An arginine on a loop of gamma-L-glutamyl-butirosin B gamma-glutamyl cyclotransferase, from Roseimaritima, marked the site approached by this nanobody. Nearby lay acidic side chains and a largely nonpolar helical surface.

Target sequence: MNAEWFFVYGTLKCGQCREMCWPATPLQVQTGFVRGSLIDLVDYPGLLPGEDWVRGEIWQIAAPQVTETLRVLDAIEGYQVAGGSDNLYDRRRVEVYRAMEDRQPTVTAYTYWYVAPHPHSATLVPRSPQRDYLEWPTGETS

Starting nanobody sequence: DVQLVESGGGLVQPGGSLRLSCAASESISRFRFVAWYRQGPGEQRELVAVIFRSGYINYADSVKGRFTISRDNAKNMVYLLMSNLRPEDTAVYYCNRNERGPWGQGTQVTVSS

Predicted complex (target, then binder):
């Protein structure tokens, strides 16, 4: 079994409130970009399909720790294999680019796609003329 | 907006125990998580414990084995049972369902001989 990459874009990132919840120290953490769109659920973000760049981090987890990391992150993200409509997020693979200018992705990573209904308070993160990517936190909103 | 109100703090001697309560104005089963944070004098606010909708729990290393987070969905309550308290646990404790606030008033815990 090889090391695995996890793409995180919300509370699990360095400096965010759930960083301490990772069950293992990563081999490395780097910036990464995926194609999609981003919903701001106020308390945490959601990754949605889309054509924008979403900036996040890729965490490399050593092979012996991958199974436990999947179990813990699934629990944090509210994902169960047989969860159906009860899931908050769905775990899938995603192609991750190290830079937006790259023509080929660098790695394939696990990530968590938001699949629950959108609450009324949720907003799509808009494109900004100042940035070529979407990111959470989006800055102070109110 | 959801209101979370902390209570149960007080003055306690080293080695003592307290149970903090977090009362929610809405059903806590709708929250992805509820967490306890604390902020000591002149310090940054730090995460203490978190309970996720799945029931998964995580603790800061500094409190593992001494603090227990729990919830009662029927009463819309989240609790933090603190045991074997030490002076370094002195802080204002907050419960919250996000990392950015808004924050409530918190509840003061003071551990002093």
């Amino acid at each position: 079994m090889n090391a695995e990459w996890f793409f995180v874009y919300g509370t699990l990132k360095c400096g965010q409130c759930r960083e301490m919840c990772w069950p293992a120290t990563p081999l490395q953490v780097q910036t990464g970009f995926v194609r999609g769109s981003l919903i701001d659920l106020v308390d945490y973000p959601g990754l949605l399909p889309g054509e924008d760049w979403v900036r996040g981090e890729i965490w490399q987890i050593a092979a012996p720790q991958v199974t436990e990391t999947l179990r813990v992150l699934d629990a944090i993200e509210g994902y169960q294999v047989a969860g159906g409509s009860d899931n908050l997020y769905d775990r899938r693979r995603v192609e991750v680019y190290r830079a937006m200018e790259d023509r080929q992705p660098t790695v394939t990573a696990y990530t968590y796609w938001y699949v629950a209904p959108h609450p009324h308070s949720a907003t799509l993160v808009p494109r900004s003329p100042q940035r070529d990517y979407l990111e959470w936190p989006t800055g102070e909103t109110s | 907006d959801v209101q979370l109100v902390e209570s149960g703090g007080g003055l306690v001697q080293p080695g003592g125990s307290l149970r903090l309560s977090c009362a929610a104005s809405e059903s806590i089963s709708r929250f992805r998580f509820v967490a306890w944070y604390r902020q000591g004098p002149g310090e940054q606010r730090e995460l203490v414990a978190v309970i996720f909708r799945s029931g998964y729990i995580n603790y800061a290393d500094s409190v593992k084995g001494r603090f227990t987070i729990s919830r009662d969905n029927a009463k819309n309550m989240v609790y933090l049972l603190m045991s074997n308290l030490r002076p370094e646990d002195t802080a204002v404790y907050y419960c919250n369902r996000n990392e950015r606030g808004p924050w409530g008033q918190g509840t003061q815990v003071t551990v002093s001989s």

All structures and effects on binding described here came from computational prediction, not laboratory measurement. Residues are numbered sequentially along each chain, without an antibody numbering scheme. Each candidate was built on, and compared with, the best design up to that point, called the parent sequence.

## Candidate 1: position 50

With aspartate in place of the binder's Val50, predicted affinity held steady. This CDR2 valine had only grazed target Arg18 and Cys21, whereas aspartate lay against Arg18 and formed a salt bridge with it. Binder Arg53 gained a hydrogen bond to the backbone of target Asp86, while binder Phe52 lost contact with Cys21. The cost of stripping water from a carboxylate may have offset the gains, and valine was kept.

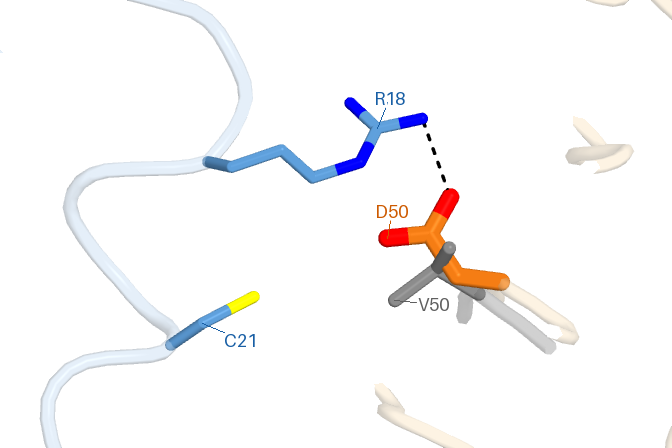
Aspartate (orange) in place of Val50 (gray), with target Arg18 and Cys21 (blue). Dashes in these pictures mark polar contacts in a single prediction; only those that persist from model to model count as bonds in the text.

## Candidate 2: position 56

With asparagine in place of Tyr56 in CDR2, computed affinity for the target decreased. The tyrosine had covered Val72, Ala75 and Ile76 on a target helix. The variant could not be placed reliably, but a small polar amide probably made a poor cover for those nonpolar side chains.

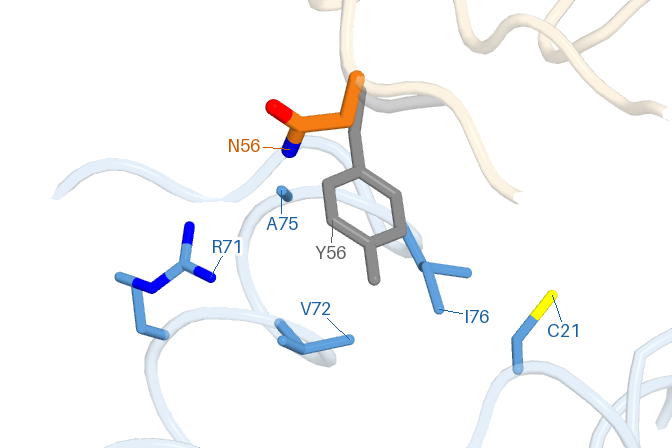
Asparagine in place of Tyr56, overlaid on the parent's pose, with target Val72, Ala75 and Ile76.

## Candidate 3: position 54

Lysine in place of Ser54 in CDR2 reduced predicted binding. Serine had rested against target Ala75 and hydrogen-bonded to its backbone. Lysine's contacts were uncertain, though its long chain seemed unlikely to reproduce such a close-range bond.

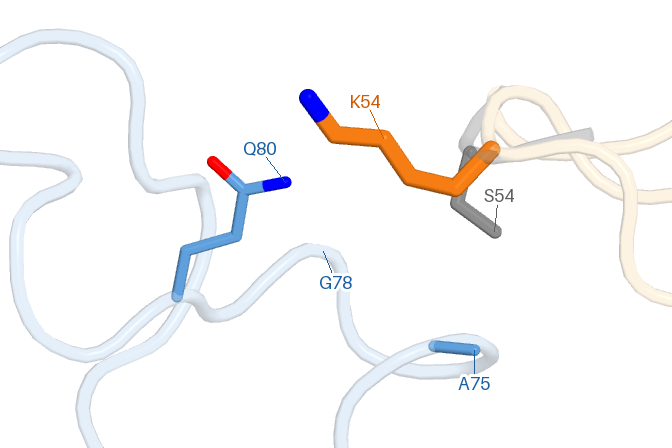
Lysine in place of Ser54, with target Ala75, Gly78 and Gln80.

## Candidate 4: positions 53 and 99

A variant with methionine in place of Arg53 in CDR2 and tryptophan in place of Glu99 in CDR3 was expected to bind more weakly than the parent sequence. Arg53 had leaned on target Leu88, and Glu99 had touched target Cys17 and hydrogen-bonded to its backbone. A bulky indole may have disrupted that bond, but no dependable structure emerged and the two effects could not be separated.

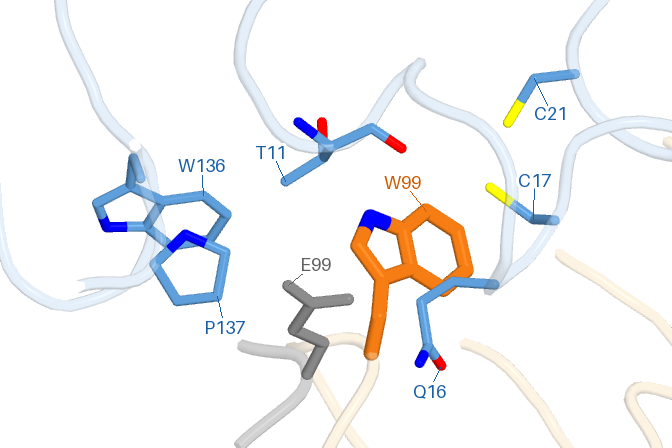
Tryptophan in place of Glu99, with target Cys17, Trp136 and Pro137.

## Candidate 5: positions 52 and 56

Modelling suggested that methionine in place of Phe52, together with isoleucine in place of Tyr56, greatly loosened binding. Phe52 had contacted target Arg18, Cys21 and Ile76, sharing the last with Tyr56. The variant's placement was unresolved. Both replacements were hydrophobic, so at least one of these CDR2 positions probably needed the breadth of a ring too.

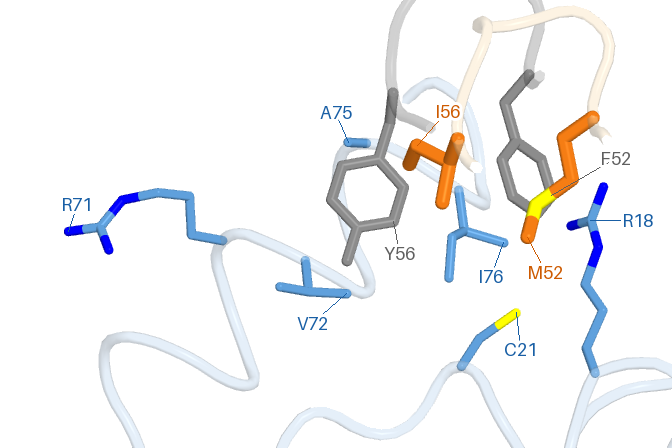
Methionine in place of Phe52 and isoleucine in place of Tyr56, with target Arg18, Cys21, Val72 and Ile76.

## Candidate 6: position 52

For the variant with asparagine in place of the binder's Phe52, predicted affinity declined sharply. No trustworthy arrangement of the complex was found. The phenyl ring had spanned target Arg18, Cys21 and Ile76, and a short amide presumably left much of that space unfilled.

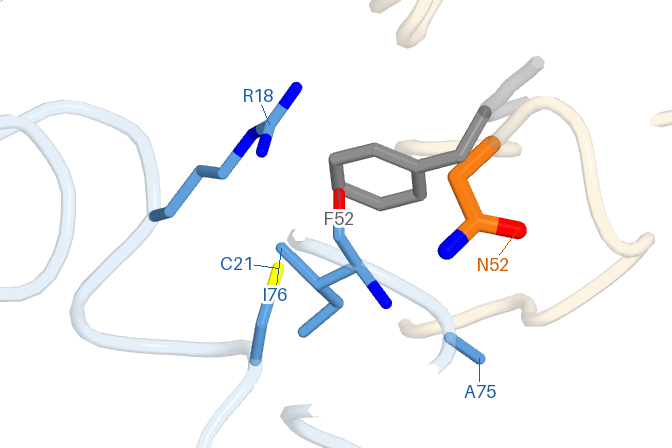
Asparagine in place of Phe52, with target Arg18, Cys21 and Ile76.

## Candidate 7: position 58

Computed affinity was maintained with threonine in place of Asn58 in CDR2. Asparagine had touched target Met20 and Cys21, while threonine reached only Cys21. Apparently neither the amide nor its contact with Met20 contributed much. The change was not carried forward.

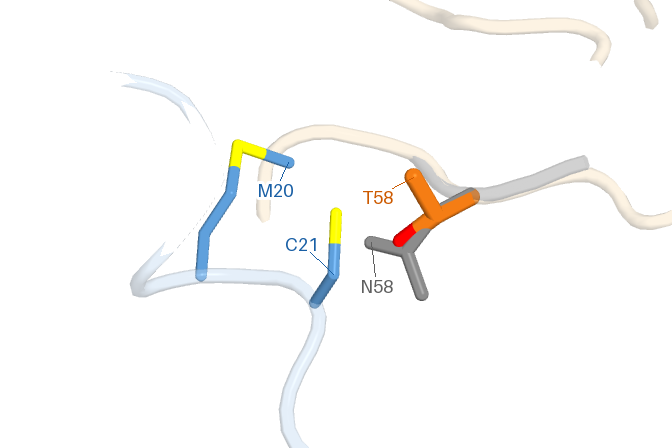
Threonine in place of Asn58, with target Met20 and Cys21.

## Candidate 8: position 56

Serine in place of the binder's Tyr56 greatly reduced modelled binding. Serine retained a hydroxyl but lacked the ring that had lain across target Val72, Ala75 and Ile76. Its own contacts could not be assigned, but it was probably too short to cover that surface.

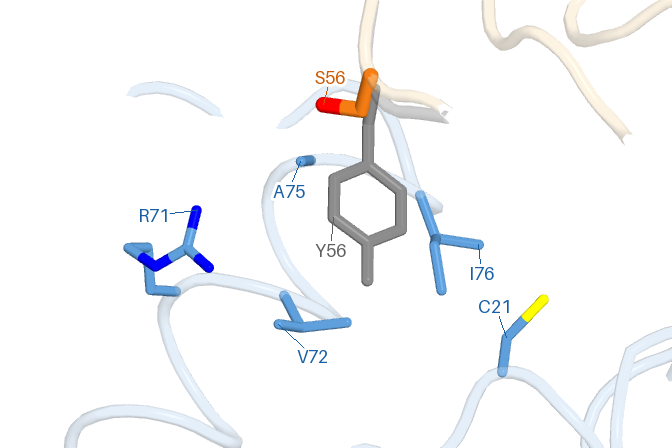
Serine in place of Tyr56, overlaid on the parent's pose, with target Val72, Ala75 and Ile76.

## Candidate 9: positions 50 and 54

With aspartate in place of Val50 and methionine in place of Ser54, the nanobody was expected to bind more weakly than the parent sequence. Its position on the target was uncertain. Because the aspartate alone had been neutral, suspicion fell on methionine, which lacked serine's hydroxyl for bonding to the backbone of target Ala75.

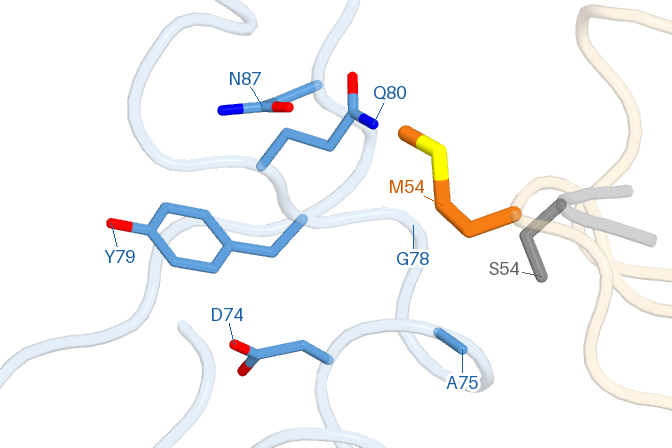
Methionine in place of Ser54, with target Asp74, Ala75 and Gly78.

## Candidate 10: position 99

The prediction indicated that serine in place of the binder's Glu99 loosened binding. No reliable geometry was obtained, but serine may have fallen short of the backbone of target Cys17. Glutamate's reach, its charge or both seemed useful here.

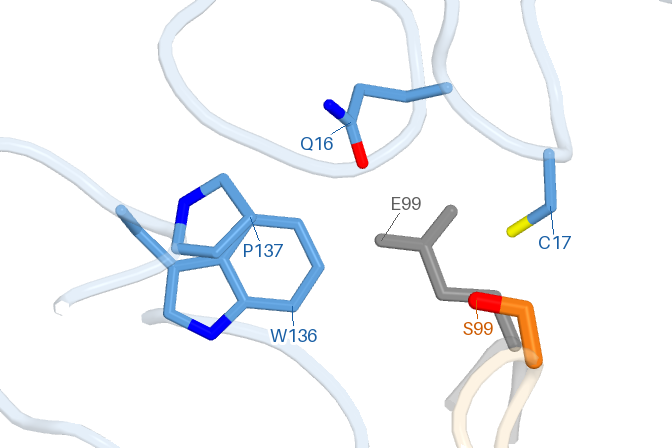
Serine in place of Glu99, overlaid on the parent's pose, with target Gln16 and Cys17.

## Candidate 11: position 33

For the variant with glutamine in place of Phe33 in CDR1, predicted affinity improved. Phenylalanine had simply rested against target Arg18, whereas glutamine hydrogen-bonded to it. Binder Arg32 also gained a hydrogen bond to target Thr11, and binder Arg100 met target Pro137. Arginine's guanidinium group is rich in hydrogen-bond donors, so an amide oxygen plausibly suited it better than a ring. This candidate became the parent sequence.

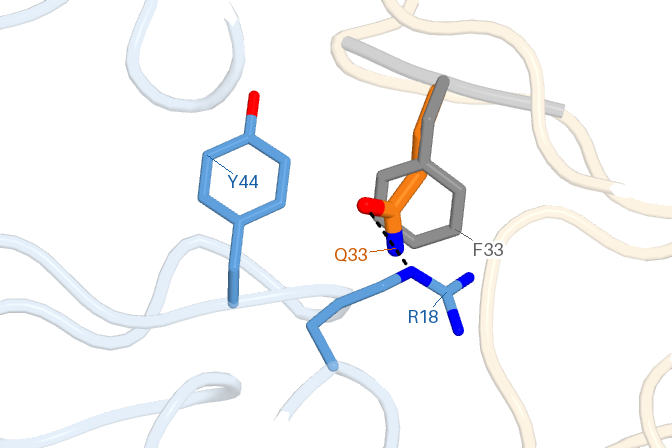
Glutamine in place of Phe33, with target Arg18 and Tyr44.

## Candidate 12: position 56

With histidine in place of the binder's Tyr56, computed affinity decreased steeply, and the complex could not be modelled with confidence. Histidine is aromatic, but smaller and more polar. Like asparagine and serine, it probably offered target Val72, Ala75 and Ile76 too little nonpolar surface.

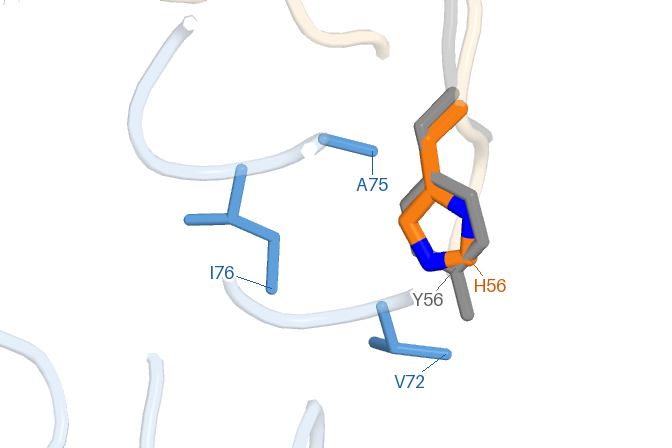
Histidine in place of Tyr56, with target Val72, Ala75 and Ile76.

## Candidate 13: position 58

Phenylalanine in place of the binder's Asn58 improved predicted binding. It touched the same target residues, Met20 and Cys21, but sulfur-containing side chains pair well with aromatic rings, which may explain a gain that threonine had not delivered. That gain came although binder Phe52 lost contact with target Arg18 and Cys21, and binder Arg32 lost its bond to target Thr11. Phe58 joined Gln33 in the parent sequence.

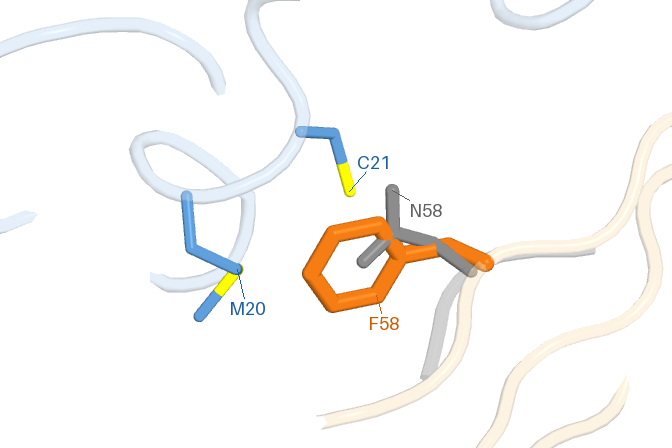
Phenylalanine in place of Asn58, with target Met20 and Cys21.

## Candidate 14: positions 52 and 98

A binder with histidine in place of Phe52 and phenylalanine in place of Asn98 was expected to show far weaker binding than the parent sequence. Phe52 had sat against target Ile76, while Asn98 in CDR3 had touched target Asp43 and hydrogen-bonded to its backbone. The new contacts were undetermined. Added polarity at 52, lost hydrogen bonding at 98 or both could have been responsible.

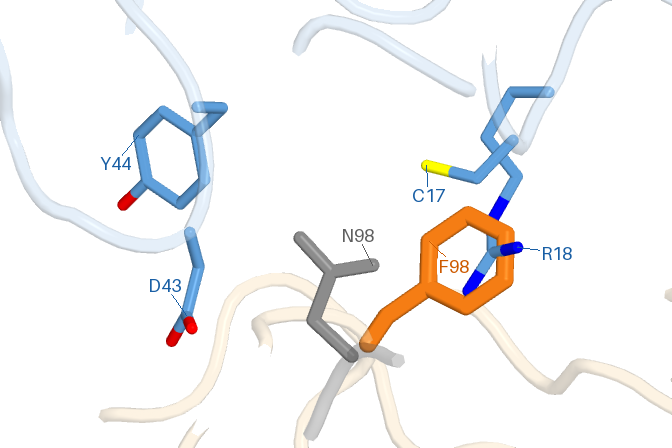
Phenylalanine in place of Asn98, overlaid on the parent's pose, with target Arg18, Asp43 and Tyr44.

## Candidate 15: positions 52 and 97

Modelling suggested that aspartate in place of Phe52, with phenylalanine in place of Arg97 in CDR3, loosened binding greatly. The first change put a charge where a ring had met target Ile76, and the second removed a salt bridge to target Asp43. Either could have been costly, and no convincing complex was available to inspect.

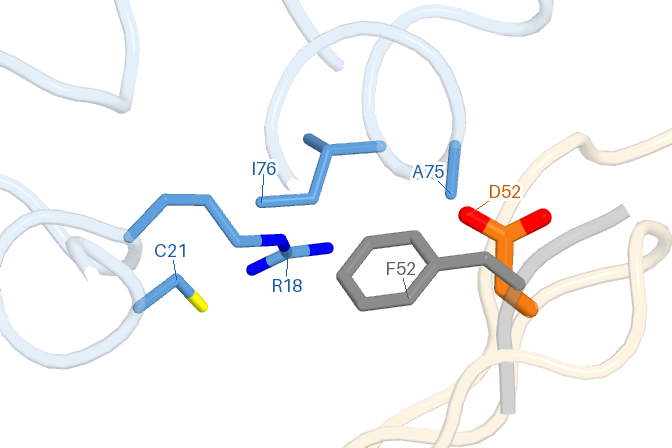
Aspartate in place of Phe52, with target Arg18, Cys21 and Ile76.

## Candidate 16: positions 31 and 33

With methionine in place of Phe31 and aspartate in place of Gln33, both in CDR1, predicted affinity improved greatly. Neither residue at 31 made a consistent target contact, while at 33 the hydrogen bond to target Arg18 became a salt bridge. Binder Val50 settled against Arg18, and binder Asn98 lost its packing against target Asp43.

Binder Arg32 regained its bond to target Thr11 but also sat near the like charge of Arg18, a repulsion the aspartate may have eased. The salt bridge was the likeliest source of the gain, although neither change was tested alone. Both entered the parent sequence.

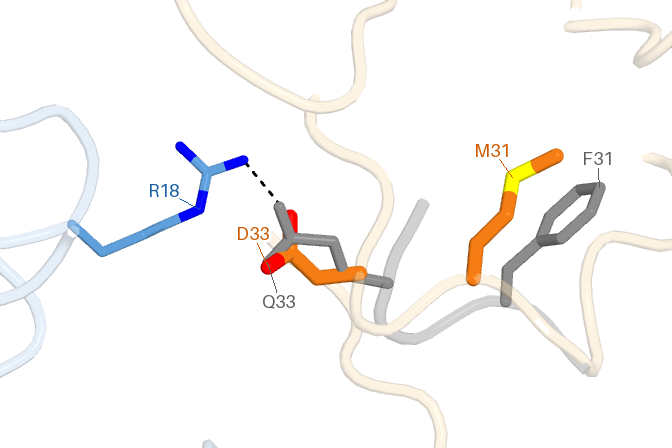
Aspartate in place of Gln33 and methionine in place of Phe31, with target Arg18.

## Candidate 17: position 52

With asparagine in place of Phe52 in this parent sequence, computed affinity decreased sharply. Asparagine hydrogen-bonded to the backbone of target Ala75 but gave up the ring's contacts with target Cys21 and Ile76. Binder Asn98 shifted its hydrogen bond from the side chain of target Asp43 to the backbone, touched target Cys17 and bonded to target Arg18. The added polar contacts apparently could not repay the lost nonpolar packing.

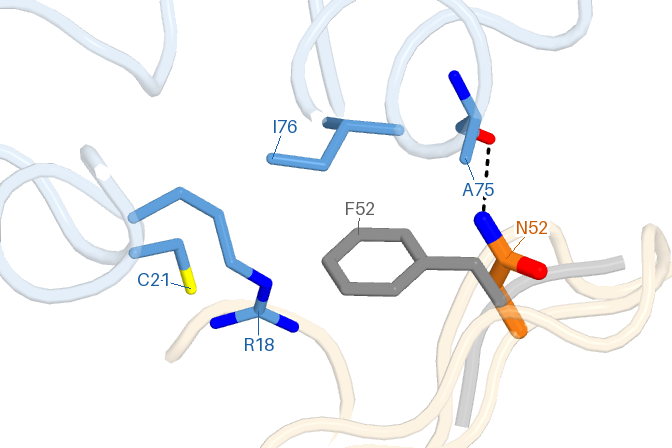
Asparagine in place of Phe52, with target Cys21, Ala75 and Ile76.

## Candidate 18: position 50

Glutamine in place of the binder's Val50 greatly reduced predicted binding. Like valine, it lay against target Arg18, but the binder's framework Tyr37 lost a hydrogen bond to that arginine. Binder Phe52 also parted from target Cys21, while binder Asn98 regained packing against target Asp43. Since the shorter aspartate had been tolerated in the starting sequence, crowding seemed a likelier cause than polarity alone.

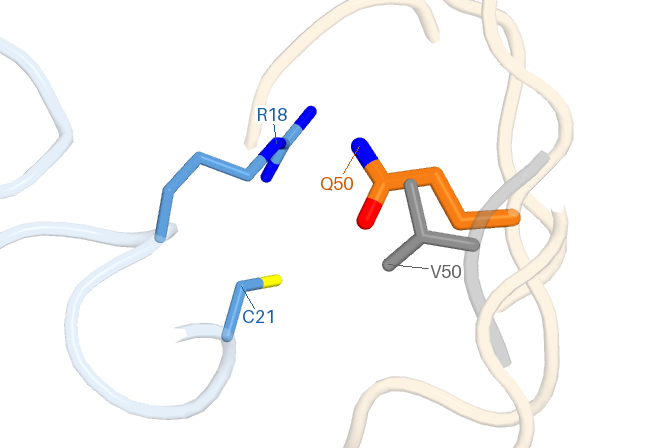
Glutamine in place of Val50, with target Arg18 and Cys21.

## The resulting design

Candidate 16 was the best overall, with a confidently modelled interface and far stronger predicted binding than the starting nanobody. It carried methionine in place of Phe31, aspartate in place of Phe33 and phenylalanine in place of Asn58.

Final sequence: DVQLVESGGGLVQPGGSLRLSCAASESISRMRDVAWYRQGPGEQRELVAVIFRSGYIFYADSVKGRFTISRDNAKNMVYLLMSNLRPEDTAVYYCNRNERGPWGQGTQVTVSS

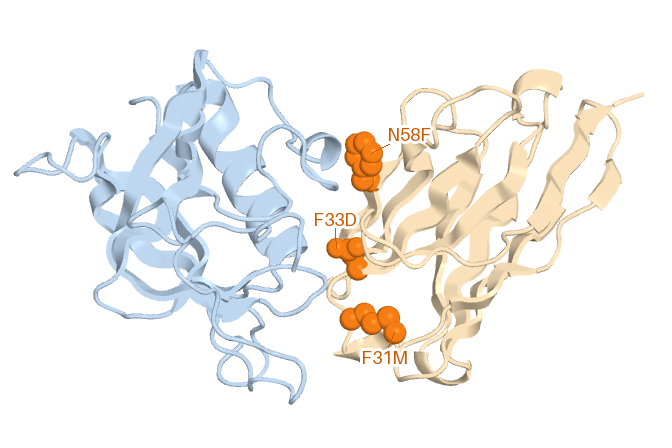
The final complex, with the target pale blue, the binder pale orange and the binder's changed side chains, Met31, Asp33 and Phe58, as orange spheres.

## What the predictions favored

The predictions favored a polar partner for target Arg18 at binder position 33: glutamine over phenylalanine, and above all aspartate, tested only alongside Met31. Binder Tyr37 and a compact Val50 completed that arginine's surroundings. Placement seemed to matter, since a salt bridge from position 50 brought no predicted gain.

On the helical surface, they favored large aromatic side chains from CDR2: Phe52 against target Cys21 and Ile76, Tyr56 across target Val72, Ala75 and Ile76, and Phe58 against target Met20 and Cys21. Around these, the preferred binder kept the small Ser54 and the longer Glu99, along with salt bridges from Arg32 to target Glu77 and from Arg97 to target Asp43, neither of which was tested in isolation.

The changes to avoid in the binder, by these predictions, were long side chains at 54, serine at 99, glutamine at 50 and, most consistently, smaller or more polar replacements for the rings at 52 and 56.